# Reshaping a nanobody against Immunity protein 50

The target is Immunity protein 50, or possibly one domain of it: MRITLTALHSDPSSALWVDFRCAFGEGRGQWLGAPPQVAQEHEVELSLEDEFRWQHNLWASAGPEPQMTRDKDGLHITGQLLQVDEDGGAALAIGASIILLSVQGCTRPLPGFISLLARQVSLQPLAL

The starting binder is this nanobody: QVQLQESGGGLVQPGGSLRLSCAASGSISNILATGWYRQAPGKQREQVATILNNDTTFYADSVKGRFTISRDNAKNTVYLQMNSLKPEDTAVYYCNAFYLNPSRRFGKSWGQGTQVTVSS

Here is the predicted structure of the unmutated complex.
Amino acid sequence: MRITLTALHSDPSSALWVDFRCAFGEGRGQWLGAPPQVAQEHEVELSLEDEFRWQHNLWASAGPEPQMTRDKDGLHITGQLLQVDEDGGAALAIGASIILLSVQGCTRPLPGFISLLARQVSLQPLAL
Amino acid sequence: QVQLQESGGGLVQPGGSLRLSCAASGSISNILATGWYRQAPGKQREQVATILNNDTTFYADSVKGRFTISRDNAKNTVYLQMNSLKPEDTAVYYCNAFYLNPSRRFGKSWGQGTQVTVSS
Repeated sequence: MRITLTALHSDPSSALWVDFRCAFGEGRGQWLGAPPQVAQEHEVELSLEDEFRWQHNLWASAGPEPQMTRDKDGLHITGQLLQVDEDGGAALAIGASIILLSVQGCTRPLPGFISLLARQVSLQPLAL
Repeated sequence: QVQLQESGGGLVQPGGSLRLSCAASGSISNILATGWYRQAPGKQREQVATILNNDTTFYADSVKGRFTISRDNAKNTVYLQMNSLKPEDTAVYYCNAFYLNPSRRFGKSWGQGTQVTVSS
């Protein structure tokens, strides 16, 4: 996922959090790379470490446009859930980006459009 | 356990065309997405085109209308047709696949890349 950093937030616990914009809107997550600067563009892997439960923090959406927003509750994402395996491992497509999820209780036919609320968000920049 | 091999790169004049191929082999029982990325010297790798298992496609704005991604499931191959090539399209092009392997784990693979050079 291509992002542009819009703000940096340092925590006394040494966690670095970033605000960013992307093609789908805006987000916030923990930065796992070398310290960046505001306005830098990065290709990142977005990770959601939350346990997602159907109808709790992950639910059906009318779709079809990928969306990303942030608010006081966390990161809201609309995308296409491609597959859920027997162990609850799942693949979510947000445009061209694929995100791995842990999902419990999803019984809808797939692929299907979903929305979720994530609170354990991290960004791993691709280094080449 | 998916291996990807790119081919079809080369030297071309501005306005020319190339077709890149990404052949998948190994444990390919469920490829969910295949994409093309590119990296120019001194720049970060960027998404170019992606095709999902339901044939939904996504393009970077810089290539929309010029590039077309397609899939041949019989050959386990994804193509990138690149038309109206510009000097700014010069890069190493990588394919990437996201897949479910037989051990019920998601996997990701990158190819080794193919050079595309557009020069007058």

Numbering runs sequentially along each chain, not by an antibody scheme. Every structure and outcome here is a computed prediction, not a lab measurement.

The nanobody starts out lying across the target's strands and adjoining loops. In CDR1, L32 meets target Q83 and A33 meets target I98. In CDR2, T50, L52 and F58 cover target A93, G95 and A96, while N54 hydrogen-bonds to target Q80. CDR3 sets F98 against target I98, its own L100 against target D85, and F106 against target L100. Binder K108 forms a salt bridge with target E45.

Each variant is compared with the parent sequence, meaning the best design so far.

1. Checked in silico, L52D with F98Y looks like a major downgrade. In the parent, binder L52 touches target A93 and binder F98 touches target I98, but the variant has no reliable placement. A charge against a nonpolar patch is a plausible cause, though the swaps are not separated.

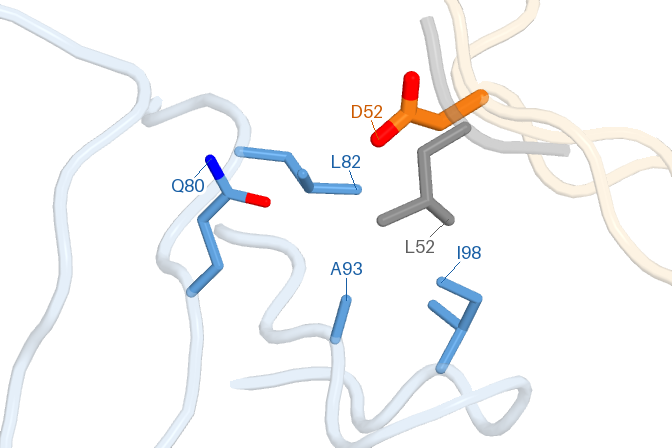
L52D near target Q80, L82, A93 and I98, with the old side chain gray, the new one orange and target residues blue. The close-ups each come from a single predicted structure, whose polar contacts are dashed; the text counts only contacts that most of the models share.

2. Following T56E and F106I, the binder is predicted to bind far more tightly. In CDR2, E56 hydrogen-bonds to target Q80, where threonine had no lasting contact. In CDR3, I106 trades phenylalanine's contact with target L100 for Q83, D85, A90 and A91, including a backbone hydrogen bond to D85. Binder R105 also gains a salt bridge with target D87, so the loop may be better seated. Both swaps enter the parent sequence.

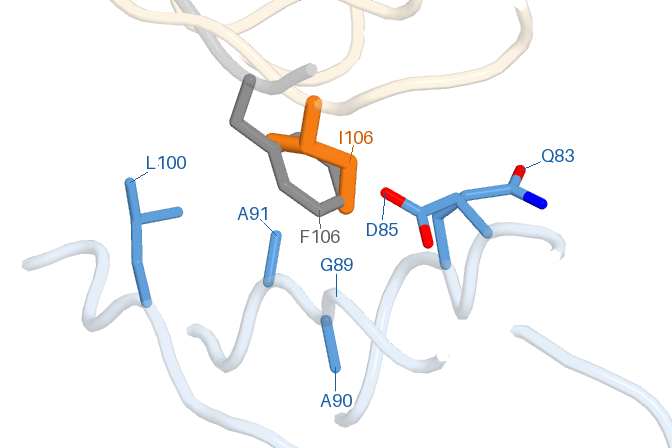
F106I with target Q83, D85, A90, A91 and L100.

3. The E56L, R104N and I106R changes badly hurt modelled binding. Binder L56 gives up the bond to target Q80 and leans on L82. Binder N104 loses arginine's salt bridge with target E86 and only grazes S102. Binder R106 leaves the isoleucine's patch to pair with target E49 and bond to the L48 and L100 backbone. The whole pose shifts, and the new contacts apparently fail to repay those lost.

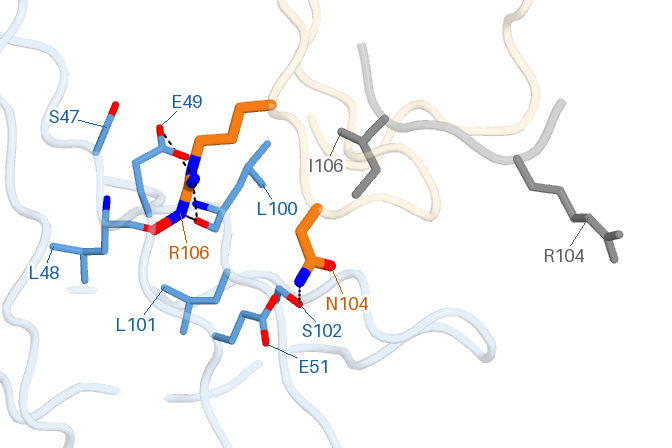
I106R and R104N near target L48, E49, L100 and S102, with the old binder laid onto the new pose.

4. In silico, N53L with F98S looks like a downgrade. In CDR2, L53 rests on target P111, which asparagine only brushed. In CDR3, S98 still reaches target I98 but no longer L100, suggesting that serine is too small to cover both. Binder R105 also loses its salt bridge, and binder I106 its backbone hydrogen bond.

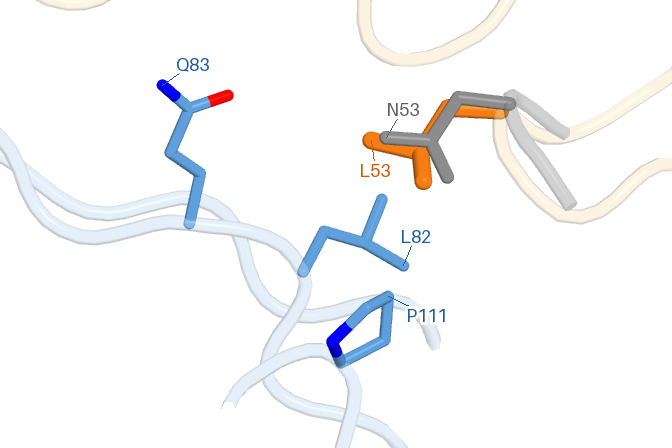
N53L beside target L82, Q83 and P111.

5. With F98Y and R104N, the binder is expected to hold the target more tightly. Binder Y98 keeps an aromatic ring against target I98 and L100. Binder N104 stays against target E86, with a hydrogen bond between backbones replacing the salt bridge, and framework Q44 picks up target H42. Either swap could be responsible, and both carry forward.

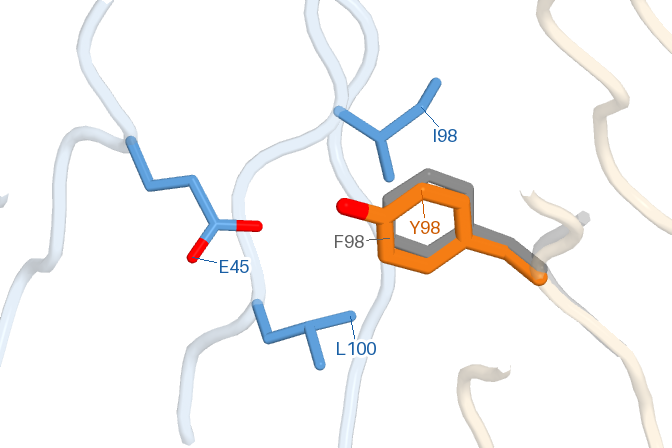
F98Y beside target E45, I98 and L100.

6. Together, L32I, N53I and P102T help predicted binding. Binder I32 keeps leucine's contact with target Q83 and adds L82. Binder I53 settles onto that same leucine, which asparagine only skimmed, while position 102 in CDR3 has no stable contact before or after. Better hydrophobic cover of target L82 is a likely explanation. All three swaps join the parent sequence.

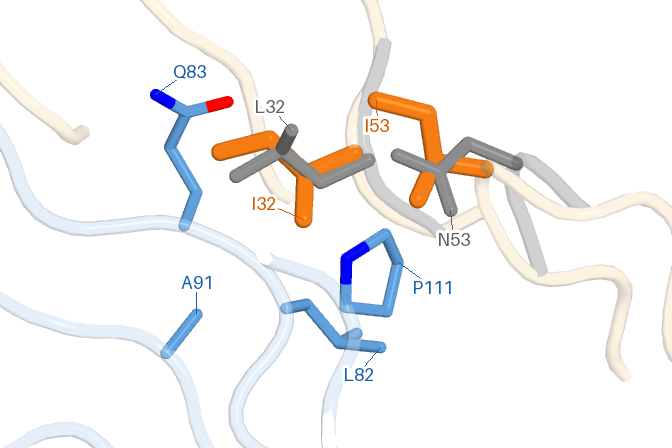
L32I and N53I with target L82, Q83, A91 and P111.

7. A computed check of T50W, F58N and I106W points to a steep downgrade. The parent's T50 and F58 cover the target's G95 and A96 loop, and its I106 fits against target Q83, D85 and A90. No dependable pose emerges for the variant. Two tryptophans may crowd these sites, while asparagine removes a broad ring.

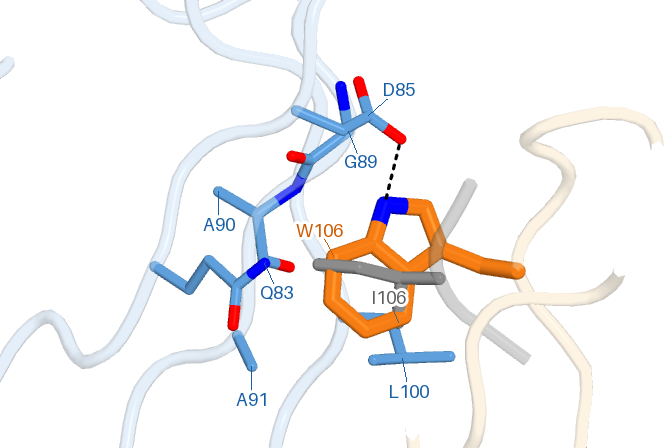
I106W with target Q83, D85, A90 and A91.

8. After S29K, E56I and S103A, predicted binding is about as tight as the parent's. Binder position 29 stays off the interface, and position 103 still just brushes target E86. Binder I56 cannot make glutamate's hydrogen bond to target Q80. That bond may be dispensable, or offset by new contacts such as binder N30 bonding to target Q83. The parent sequence stays.

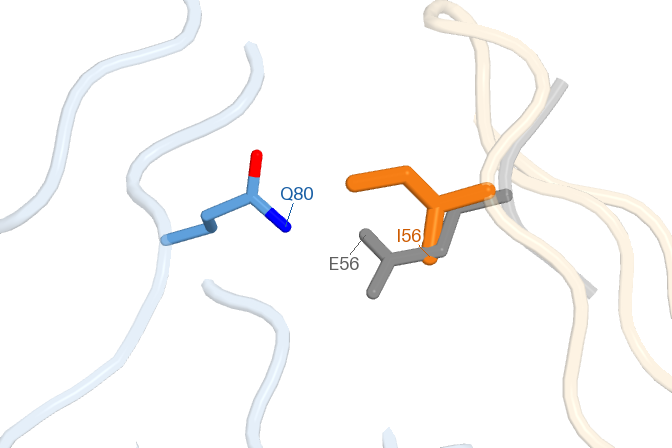
E56I next to target Q80.

9. The Y99F and N101T changes are roughly neutral for modelled binding. Neither CDR3 position steadily engages the target with its old or new side chain, which probably explains the tolerance. Neither swap is kept.

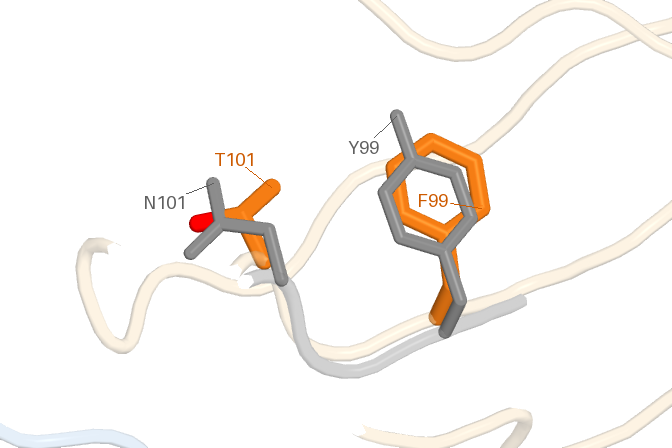
Y99F and N101T, with no target residue close enough to draw.

10. Tested in silico, I32S with F58L looks like a large step down. Binder S32 hydrogen-bonds to target Q83 but lets go of L82. Binder L58 still meets target G95 and A96, though without a flat ring. The backbone bond from binder N104 to target E86 also disappears. One new polar contact seems a poor trade for lost nonpolar surface.

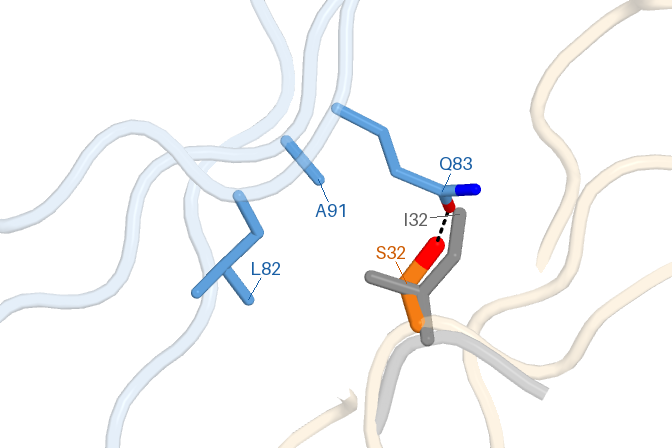
I32S beside target L82, Q83 and A91.

11. Following A33M, N104Q and R105F, the binder is predicted to bind far less tightly. The parent's A33, N104 and R105 meet target I98, E86 and D87 respectively, whereas the variant cannot be placed with confidence. Methionine may be too long for alanine's space, and phenylalanine cannot replace a salt bridge.

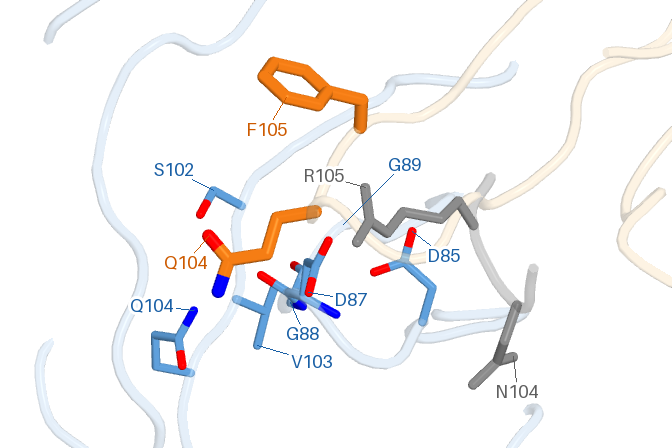
N104Q and R105F near target D85, D87 and G88, with the variant laid onto the earlier design's pose.

12. The I32K and I106P pair sharply hurts predicted binding. The parent's two isoleucines together cover target L82, Q83, D85 and A90, and the variant finds no convincing fit. Lysine would bring charge beside target L82, while proline restricts the backbone and lacks an amide hydrogen to donate. Either could be disruptive.

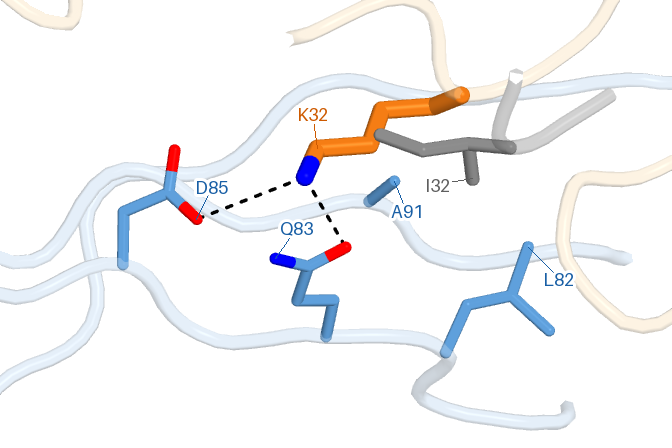
I32K with target L82, Q83, D85 and A91.

13. In silico, S103Y with N104R looks like a wash. Binder Y103 grazes target E86 much as serine does, and binder R104 keeps asparagine's backbone hydrogen bond to that residue. A contact made through the backbone can plausibly accept either side chain. The parent sequence is unchanged.

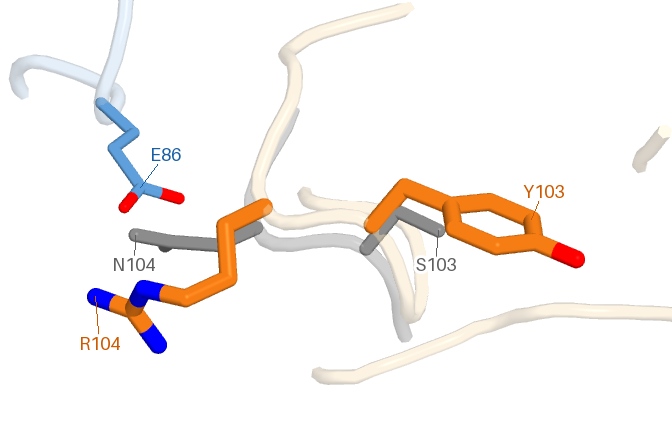
N104R and S103Y beside target E86.

14. With L52V and F58T, the binder is expected to hold on less tightly. Binder V52 keeps target L82 but loses A93, and binder T58 keeps target A96 but loses G95. Binder T50 gains a hydrogen bond to the target's A96 backbone, yet binder N54 and E56 both lose theirs to target Q80. The shorter side chains seem to loosen CDR2's fit.

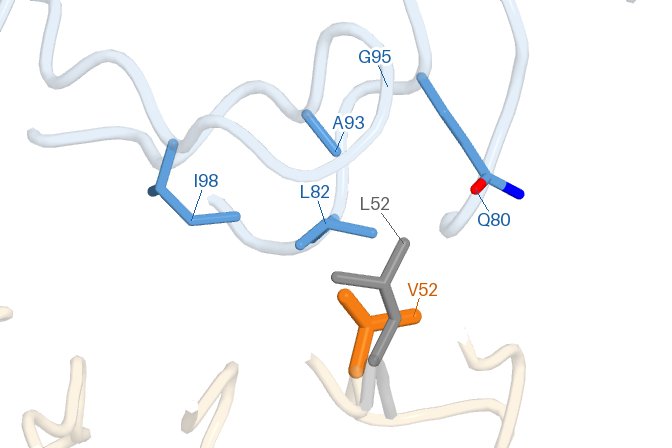
L52V with target Q80, L82, A93 and G95.

15. The I53D and F58L changes greatly hurt computed binding. Binder D53 abandons isoleucine's contact with target L82, and binder L58 retains target A96 but not G95. Binder L52 also slips off target L82 and A93. A carboxylate probably suits this greasy patch poorly, though losing the ring at binder position 58 may matter too.

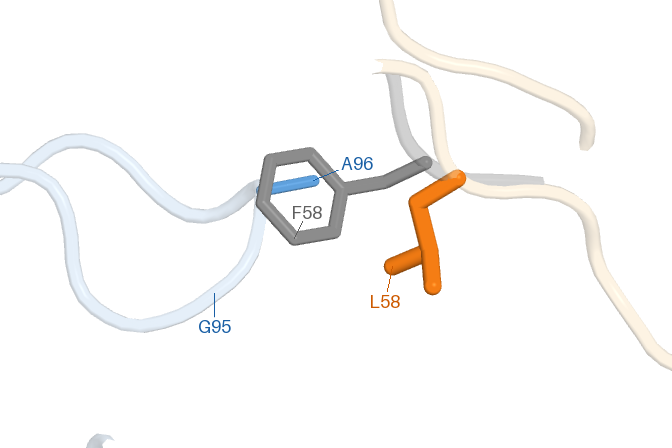
F58L beside target G95 and A96.

The best design overall is variant 6, which carries L32I, N53I, T56E, F98Y, P102T, R104N and F106I. It is predicted to bind far better than the start, with a confidently modelled interface.

Its sequence is: QVQLQESGGGLVQPGGSLRLSCAASGSISNIIATGWYRQAPGKQREQVATILINDETFYADSVKGRFTISRDNAKNTVYLQMNSLKPEDTAVYYCNAYYLNTSNRIGKSWGQGTQVTVSS

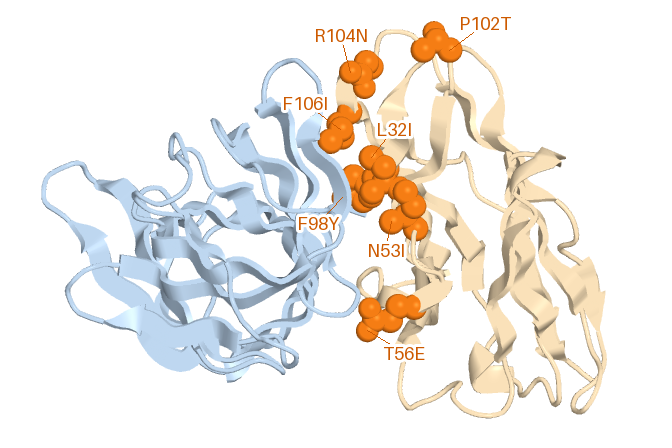
The final complex, with the target pale blue, the binder pale orange and side chains that differ from the start as orange spheres.

Against this target, the predictions favor a close hydrophobic fit bordered by polar contacts, though grouped swaps make each preference an inference. On the binder, aliphatic I32, L52 and I53 surround target L82. Aromatic F58 covers target G95 and A96, and aromatic Y98 spans target I98 and L100, with the binder's small A33 also against I98. In CDR3, I106 sits against target Q83, D85 and A90, position 104 bonds through its backbone to target E86, and positive R105 and K108 pair with target D87 and E45.

Binder positions 29, 56, 99, 101 and 103 appear more forgiving. The predictions argue against charged or small polar residues around target L82, losing the rings at binder positions 58 and 98, and putting bulkier side chains or proline at binder position 106.